Q: The target is the flagellar secretion chaperone FliS from Xanthomonadaceae: MTNRTKGTPIPVCEPDPHAQVALLLQGAVHRGHIAGRALQSKDAKGCARAVMSALRIIDTLHAALDPRAGEIANRLQYLYSYVALRMLEGHGSSDPVPIAEATQLLAEIASGWAAIPLEQRAGPAIAA

The starting design is a 76-residue minibinder: DEDEERIRRVAREEDVSPDSEDYEAGARKYLGLVRELGLSPEEAEDALREMLDRRRRLRDGTYSFADALRDLAREP

This is the structural model for those sequences.
Amino acid sequence: MTNRTKGTPIPVCEPDPHAQVALLLQGAVHRGHIAGRALQSKDAKGCARAVMSALRIIDTLHAALDPRAGEIANRLQYLYSYVALRMLEGHGSSDPVPIAEATQLLAEIASGWAAIPLEQRAGPAIAA
Amino acid sequence: DEDEERIRRVAREEDVSPDSEDYEAGARKYLGLVRELGLSPEEAEDALREMLDRRRRLRDGTYSFADALRDLAREP
């Protein structure tokens, strides 16, 4: 599947690993926004679906962290746990404020991830 | 209490510590989400088992971020 010929870009059907994480983070942010809007519209089921979907993404990202990658990985583990609890709190209390807080934190993580210089994210792995 | 016991039972069956940071903090509210979606207690247990199974498969390499993106794309 990922067999590349010399000089050929990464296959179109599977984003590179950095892009995969960026897309997952953006997906979680999007679901946080959906959940907040659902509460404002008094759509409890829509909020529950969006929160559950966001929590699945967050759980995947959280479980994939390597604690040996240093203090940043440990801080991200804490942040993912906090985000999950705030989304659960917002749904449980029918309060969009904790969900907005969680969504903003995810957006900040996503922004930091996207800002990582190319040479640090996918350097030799894509050297055709 | 019944819901919390179901979660603890699933944790034991999957060899996961029920005292993990995420377990106690979110267990009851997670079940509130499941009830809002109309899932039965059995469906809630299946969802929790699915989550724990995904964690295991992520660790052993049989589940990837690409798989997670495909799952996300299939959501309504």
């Amino acid at each position: 599947m990922t067999n590349r010929t010399k000089g050929t870009p990464i296959p179109v059907c599977e984003p590179d690993p950095h892009a995969q994480v960026a897309l997952l983070l953006q997906g979680a942010v999007h679901r946080g926004h959906i959940a907040g809007r659902a509460l404002q519209s008094k759509d409890a089921k829509g909020c529950a679906r969006a929160v559950m979907s966001a929590l699945r993404i967050i759980d995947t990202l959280h479980a994939a962290l390597d604690p040996r990658a240093g203090e940043i990985a440990n801080r991200l583990q804490y942040l993912y746990s906090y985000v999950a609890l705030r989304m659960l709190e917002g749904h449980g209390s029918s309060d969009p404020v904790p969900i907005a807080e969680a969504t903003q934190l995810l957006a900040e993580i996503a922004s930091g991830w996207a800002a990582i210089p190319l040479e640090q994210r996918a350097g030799p792995a894509i050297a055709a | 209490d019944e819901d919390e016991e179901r979660i603890r039972r699933v944790a034991r069956e999957e060899d996961v510590s029920p005292d993990s940071e995420d377990y106690e903090a979110g267990a009851r509210k997670y079940l509130g989400l499941v009830r809002e979606l109309g899932l039965s207690p059995e469906e809630a247990e299946d969802a929790l088992r699915e989550m724990l199974d995904r964690r295991r498969r992520l660790r052993d390499g049989t589940y990837s971020f690409a798989d997670a993106l495909r799952d996300l794309a299939r959501e309504p």

Where do they meet?

A: On a mostly helical face of FliS. Binder helix 2 lies against target Ala48, Met52, Leu88 and His91, helix 3 crosses target Asp59 and Thr60, and helix 4 covers target Leu23, Leu24 and Ile57, with the binder's tail near target Arg31 and Arg56. All structures and binding changes here are a model's predictions, not observations.

Q: Trial 1 is Glu75Gln. This tail glutamate forms salt bridges with target Arg31 and Arg56 and a hydrogen bond with Ser53. What happens?

A: Predicted affinity is lower. Gln75 only grazes those residues, so the lost charge pairing probably matters in this starting design.

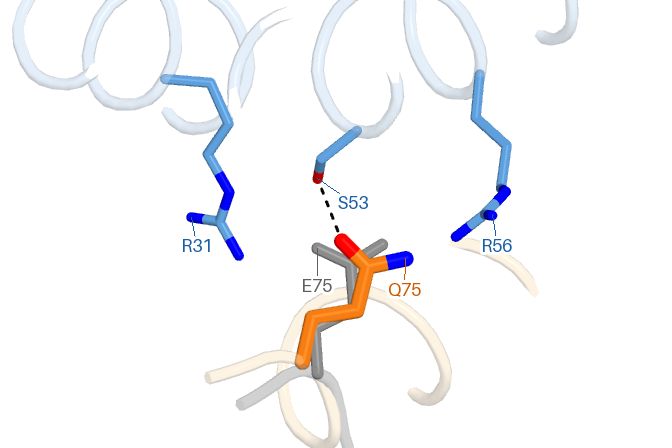
Glu75Gln beside target Arg31, Ser53 and Arg56, with the old side chain gray, the new one orange and target residues blue. These views use one predicted model apiece and draw its polar contacts as dashes; the text goes by what most predictions agree on, which may be fewer bonds.

Q: Trial 2 combines Gly26Leu, Leu37Tyr, Ala66Arg and Leu72Trp. Gly26 has no steady contact. Leu37 touches target Ala48, Arg49 and Met52, Ala66 target Glu14, and Leu72 target Arg31 and Ile57.

A: The set is predicted to be deleterious. Tyr37 hydrogen-bonds to the target's Ala48 backbone, Arg66 pairs with target Glu14, and Trp72 adds target Gly27. But the binder shifts, and its Leu33 leaves target Ala48 and Val51. The extra bulk may disturb the fit, though no one substitution can be blamed.

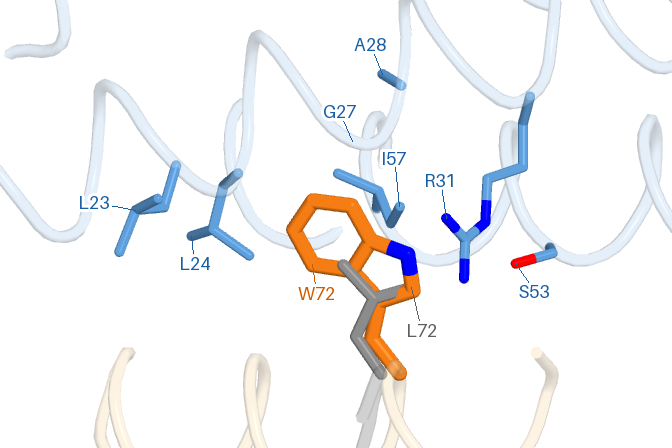
Leu72Trp among target Gly27, Arg31 and Ile57.

Q: Trial 3 is Leu58Asp, in helix 3, where the leucine rests on target Thr60.

A: Predicted affinity is much lower, and no reliable pose emerges. A carboxylate probably suits this packing position poorly, especially with the target's acidic Asp59 nearby.

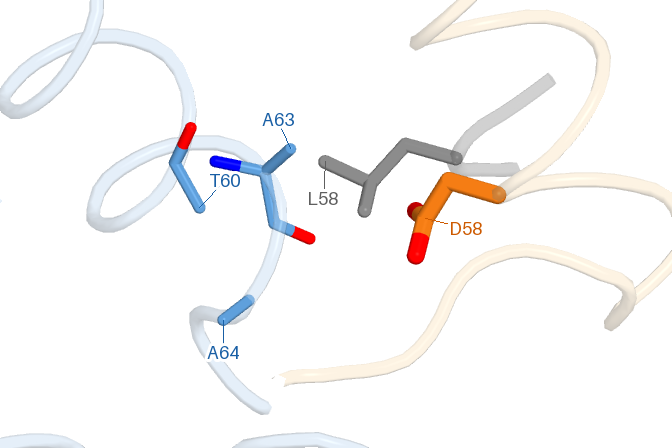
Leu58Asp near target Thr60, Ala63 and Ala64.

Q: What about trial 4, Leu69Tyr? This helix 4 leucine lies against target Gln20, Leu23 and Leu24.

A: It is predicted to be beneficial and becomes the current lead. Tyr69 keeps only target Leu23, but the binder shifts: its Leu37 gains target Val51, Leu88 and His91, while its Leu33 loses Ala48 and Val51. The benefit may come from that reseating more than from the ring itself.

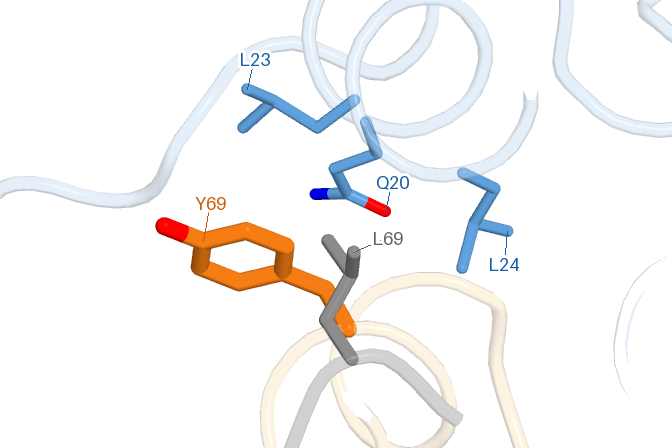
Leu69Tyr with target Gln20, Leu23 and Leu24.

Q: Trial 5 is Gly32Glu, at a helix 2 glycine that just brushes target Leu88.

A: Predicted affinity is far lower. Glu32 finds no steady partner, and binder Arg54 loses a salt bridge to target Asp59. A charge may be unwelcome beside the leucine, but the contacts do not explain so large a drop.

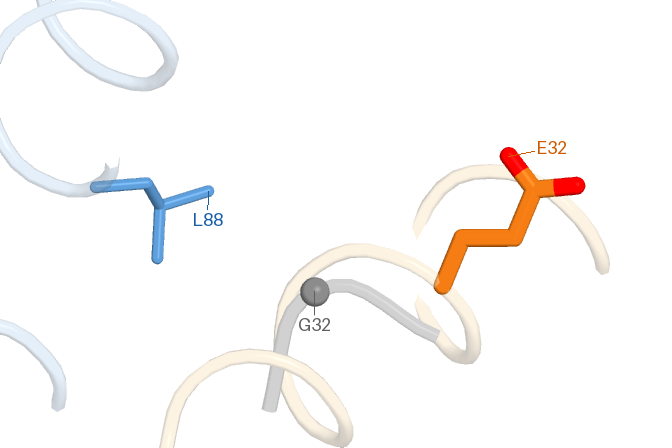
Gly32Glu near target Leu88.

Q: Trial 6 brings Leu37His, Met51Gln, Arg55Ala and Tyr69Trp. Leu37 sits among target Ala48, Val51, Met52, Leu88 and His91. Met51 touches target Asp59, Arg55 forms a salt bridge with it, and Tyr69 meets target Leu23.

A: Together they are predicted to be strongly deleterious, leaving no dependable pose. Putting a polar ring in a hydrophobic patch and removing a salt bridge are both plausible causes.

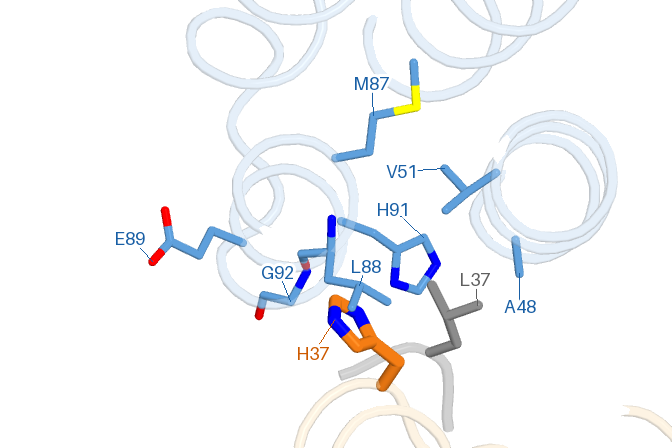
Leu37His, laid onto the earlier design's pose, near target Ala48, Val51, Leu88 and His91.

Q: Trial 7 has Glu36Asp, Leu37Ala, Ala47Gly and Arg54Glu. Glu36 touches target Leu88, Gly92 and His91, next to Leu37 in its patch. Ala47 grazes target Met52, and Arg54 bonds to target Asp59 and Thr60.

A: Predicted affinity is much lower, and the binder has no convincing placement. Alanine would underfill the patch and Glu54 could repel target Asp59, but these effects cannot be separated.

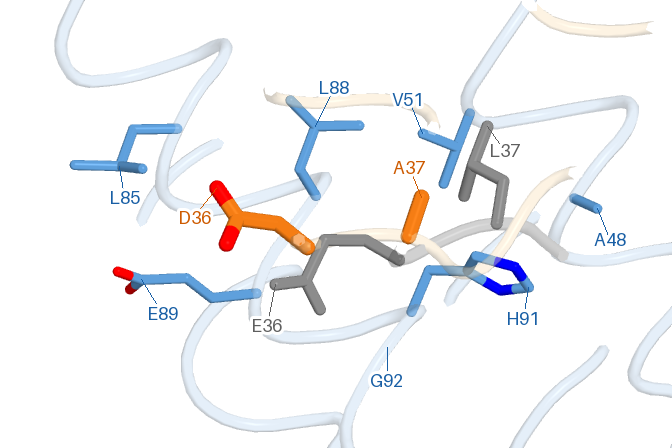
Leu37Ala and Glu36Asp by target Ala48, Val51, Leu88, His91 and Gly92.

Q: Trial 8 makes Glu36Trp, Arg54Lys, Leu58Tyr and Ala68Gly. Glu36 and Arg54 start with those same contacts, Leu58 is on target Thr60, and Ala68 on target Leu24.

A: This combination is predicted to be highly deleterious. The pose moves, with Trp36 on target Leu88, Glu89 and Gly92, and Tyr58 on target Ala63 and Ala64. Lys54 scarcely reaches target Asp59 and Gly68 leaves Leu24, losses that may outweigh the new aromatic packing.

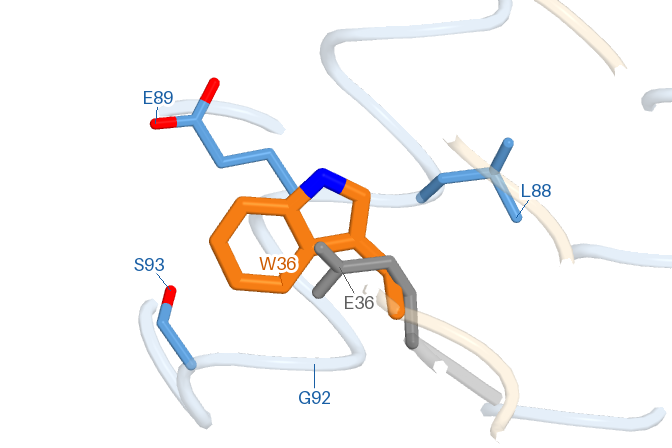
Glu36Trp against target Leu88, Glu89 and Gly92.

Q: Trial 9 is Met51Gln alone. The methionine, in helix 3, leans on target Asp59.

A: Predicted affinity is higher, making this the current lead. Gln51 stays against target Asp59, although binder Ala66 loses a backbone hydrogen bond to target Gln20. An amide, able to donate hydrogen bonds, is probably a better neighbor for a carboxylate than methionine is.

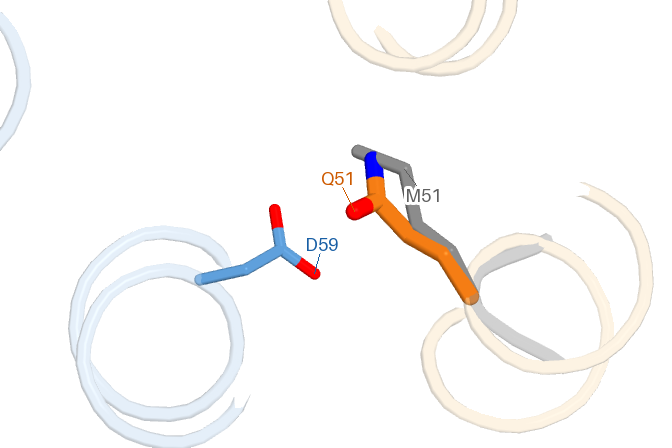
Met51Gln beside target Asp59.

Q: Trial 10 joins Lys29Thr, Asp60Asn, Tyr69Leu and Leu72Ala. Lys29 and Asp60 have no steady target partners. Tyr69 touches target Leu23, while Leu72 lies on target Arg31 and Ile57, its backbone bonded to Arg31.

A: The group is predicted to be beneficial, and all four pass into the current lead. The restored Leu69 covers target Gln20, Leu23 and Leu24, Ala72 keeps the backbone bond, and Thr29 and Asn60 make no lasting contact. Binder Phe65 gains target Ala128, and binder Arg54 no longer has its charge close to target Arg56. Helix 4 may settle better, but the credit cannot be divided.

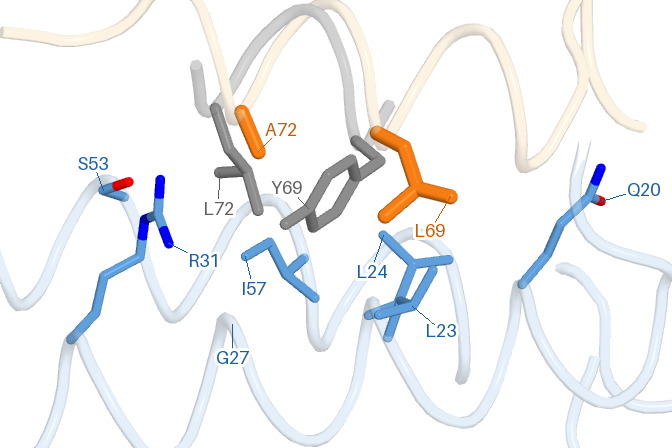
Leu72Ala and Tyr69Leu with target Gln20, Leu23, Leu24, Arg31 and Ile57.

Q: Trial 11 is Glu75Ser. The glutamate now bonds to target Ser53 and pairs with Arg56.

A: It is predicted to be neutral, so the current lead stays. Ser75 gives up both links, but its backbone bonds to target Arg31, which may compensate. The tail's charge seems less important here than in the starting design.

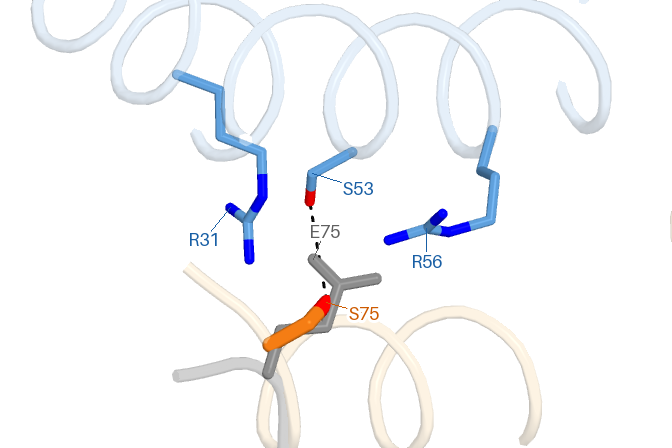
Glu75Ser near target Arg31, Ser53 and Arg56.

Q: Trial 12 is Phe65His. This helix 4 ring nestles among target Gln20, Val21, Leu24, Thr60, Leu61, Ala64, Pro124 and Ala128.

A: Predicted affinity is about the same, and Phe65 stays. His65 retains target Gln20, Leu24, Ala64 and Pro124. A smaller flat ring apparently preserves enough of the packing.

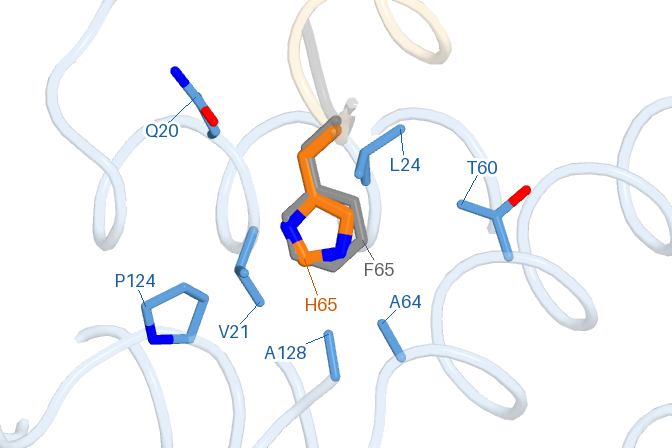
Phe65His among target Gln20, Leu24, Ala64 and Pro124.

Q: Trial 13 introduces Ala25Asn, Glu36Pro, Arg59Lys and Glu75Asp. Ala25 grazes target Asp59, and Arg59 target Ala63. Glu36 touches target Leu88 and Gly92, with a backbone bond to His91, and Glu75 holds target Ser53 and Arg56.

A: The set is predicted to be strongly deleterious. Asp75 keeps its partners, but Pro36 only skims target Gly92. Binder Leu37 loses target Met52 and Leu88, and binder Leu39 also leaves Met52. Proline distorting helix 2 is a likely cause, though it is not tested alone.

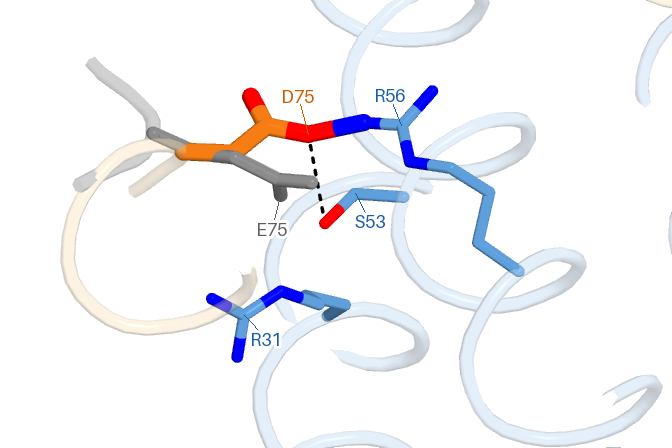
Glu75Asp with target Arg31, Ser53 and Arg56.

Q: Trial 14 is Ala72Phe, where the alanine offers just a backbone bond to target Arg31.

A: Predicted affinity is essentially unchanged, so Ala72 remains. Phe72 keeps the bond and adds target Leu24, Arg56 and Ile57, while binder Ala68 loses Leu24 and binder Phe65 loses Leu61 and Ala128. The ring seems to gain packing at its neighbors' expense.

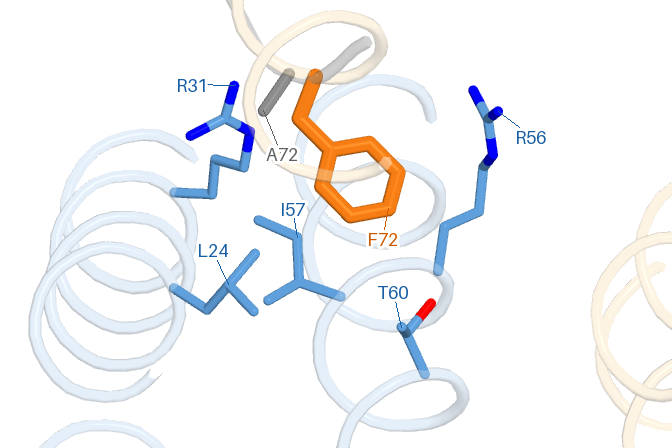
Ala72Phe against target Leu24, Arg31, Arg56 and Ile57.

Q: Trial 15, Glu75Arg, reverses the charge of the residue bonded to target Ser53 and Arg56.

A: The reversal is predicted to be neutral and is not kept. Arg75 lies against target Arg56 despite their like charges, and its backbone bonds to target Arg31 and Ser53. Those bonds may offset the lost salt bridge.

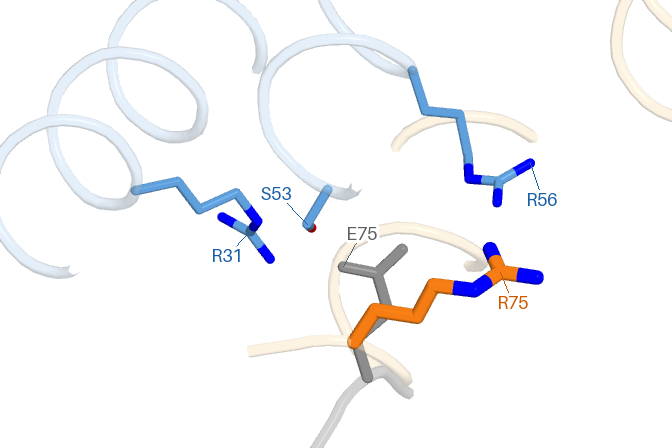
Glu75Arg beside target Arg31, Ser53 and Arg56.

Q: And trial 16, Leu69Arg, at the leucine covering target Gln20, Leu23 and Leu24?

A: Predicted affinity hardly moves, and the current lead stands. Arg69 covers the same residues, probably because its long aliphatic stem can stand in for leucine.

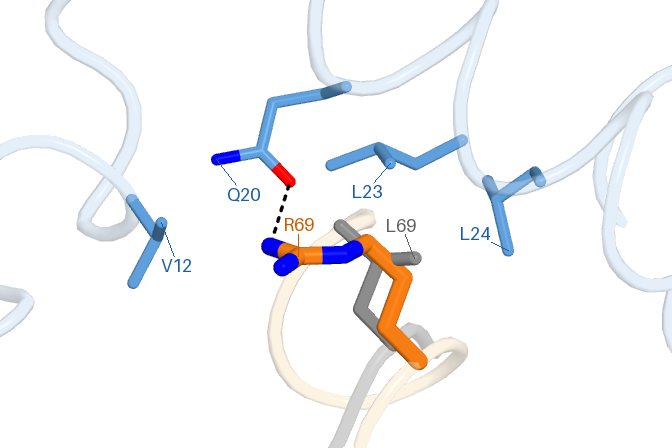
Leu69Arg over target Gln20, Leu23 and Leu24.

Q: Trial 17 combines Glu21Gln, Leu39Ala, Arg55Met and Phe65Ile. Glu21 grazes target His62 and Gln77, Leu39 rests on target Met52, Arg55 pairs with target Asp59, and Phe65 fills its pocket around target Leu24.

A: Predicted affinity is far lower. Gln21 bonds to the backbone of target Asp59, but Met55 cannot form the salt bridge, Ala39 loses target Met52, and Ile65 keeps only target Gln20 and Leu24. Weakening several parts of the interface at once probably adds up.

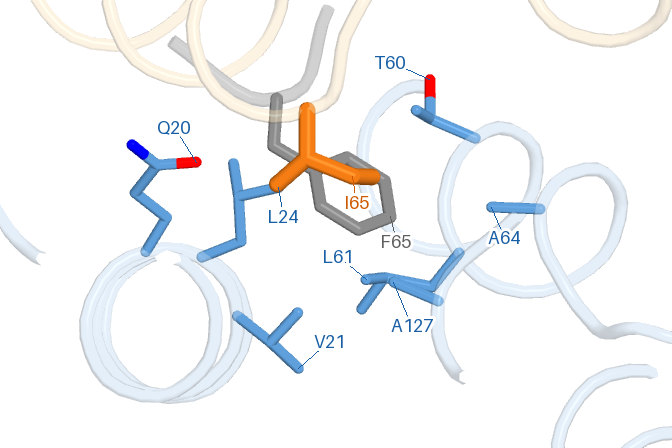
Phe65Ile near target Gln20, Val21, Leu24 and Leu61.

Q: Trial 18 is Arg55Glu alone. Besides pairing with target Asp59, the arginine touches target Ala63.

A: It is predicted to be severely deleterious. The binder adopts a different pose, with no steady contact for Glu55. Trading attraction to target Asp59 for repulsion is the likely reason.

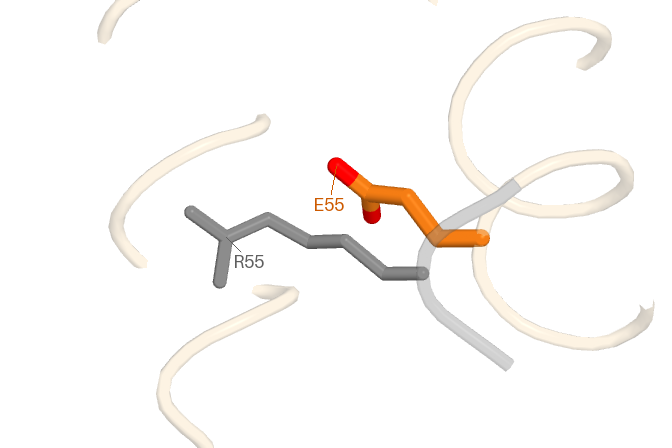
Arg55Glu, with the old binder laid onto the new pose and no target residue close enough to draw.

Q: Trial 19 is Glu21Lys, at the helix 2 glutamate that brushes target His62 and Gln77.

A: The substitution is predicted to be neutral, leaving the current lead in place. Lys21 merely grazes target Gln77, so this position is probably too peripheral for its charge to matter.

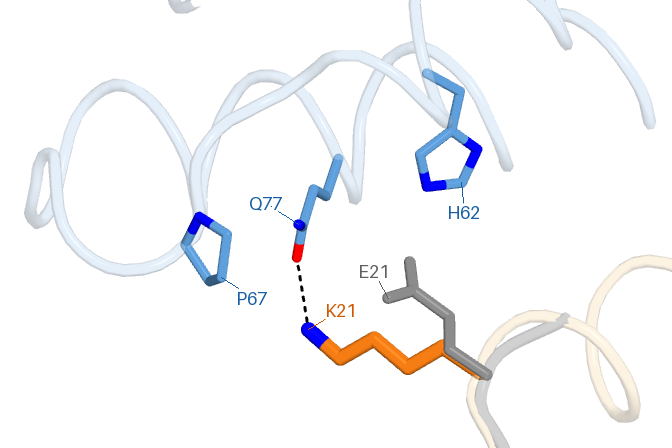
Glu21Lys near target His62 and Gln77.

Q: Which design is best overall?

A: The one from trial 10, with Lys29Thr, Met51Gln, Asp60Asn and Leu72Ala, and position 69 back to leucine. Its interface is modelled with confidence, and its predicted affinity is far higher than the starting design's: DEDEERIRRVAREEDVSPDSEDYEAGARTYLGLVRELGLSPEEAEDALREQLDRRRRLRNGTYSFADALRDAAREP

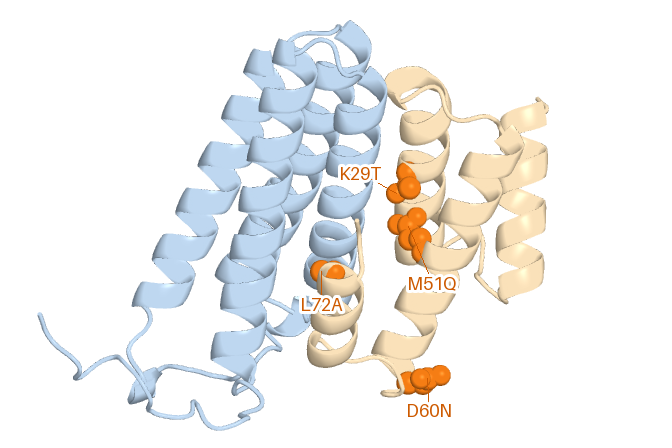
The final complex, with the target pale blue, the binder pale orange and side chains that differ from the start as orange spheres.

Q: What does this target want from a binder?

A: The predictions favor polar and positive partners around target Asp59: Gln51, which hydrogen-bonds to it in the final design, and Arg54 and Arg55, which form salt bridges. They also favor hydrophobic packing, with binder Leu58 near target Ala63, binder Leu37 and Leu39 at the patch around target Met52, and a ring at binder position 65 by target Leu24. The evidence for positions 37, 39 and 54 comes only from combined substitutions.

In the final design, binder positions 21, 69, 72 and 75 tolerate quite different side chains, and extra contacts there need not raise predicted affinity. The predictions argue against acidic residues at binder positions 32, 55 and 58 and, less certainly, against proline at 36 or a small or polar replacement for Leu37.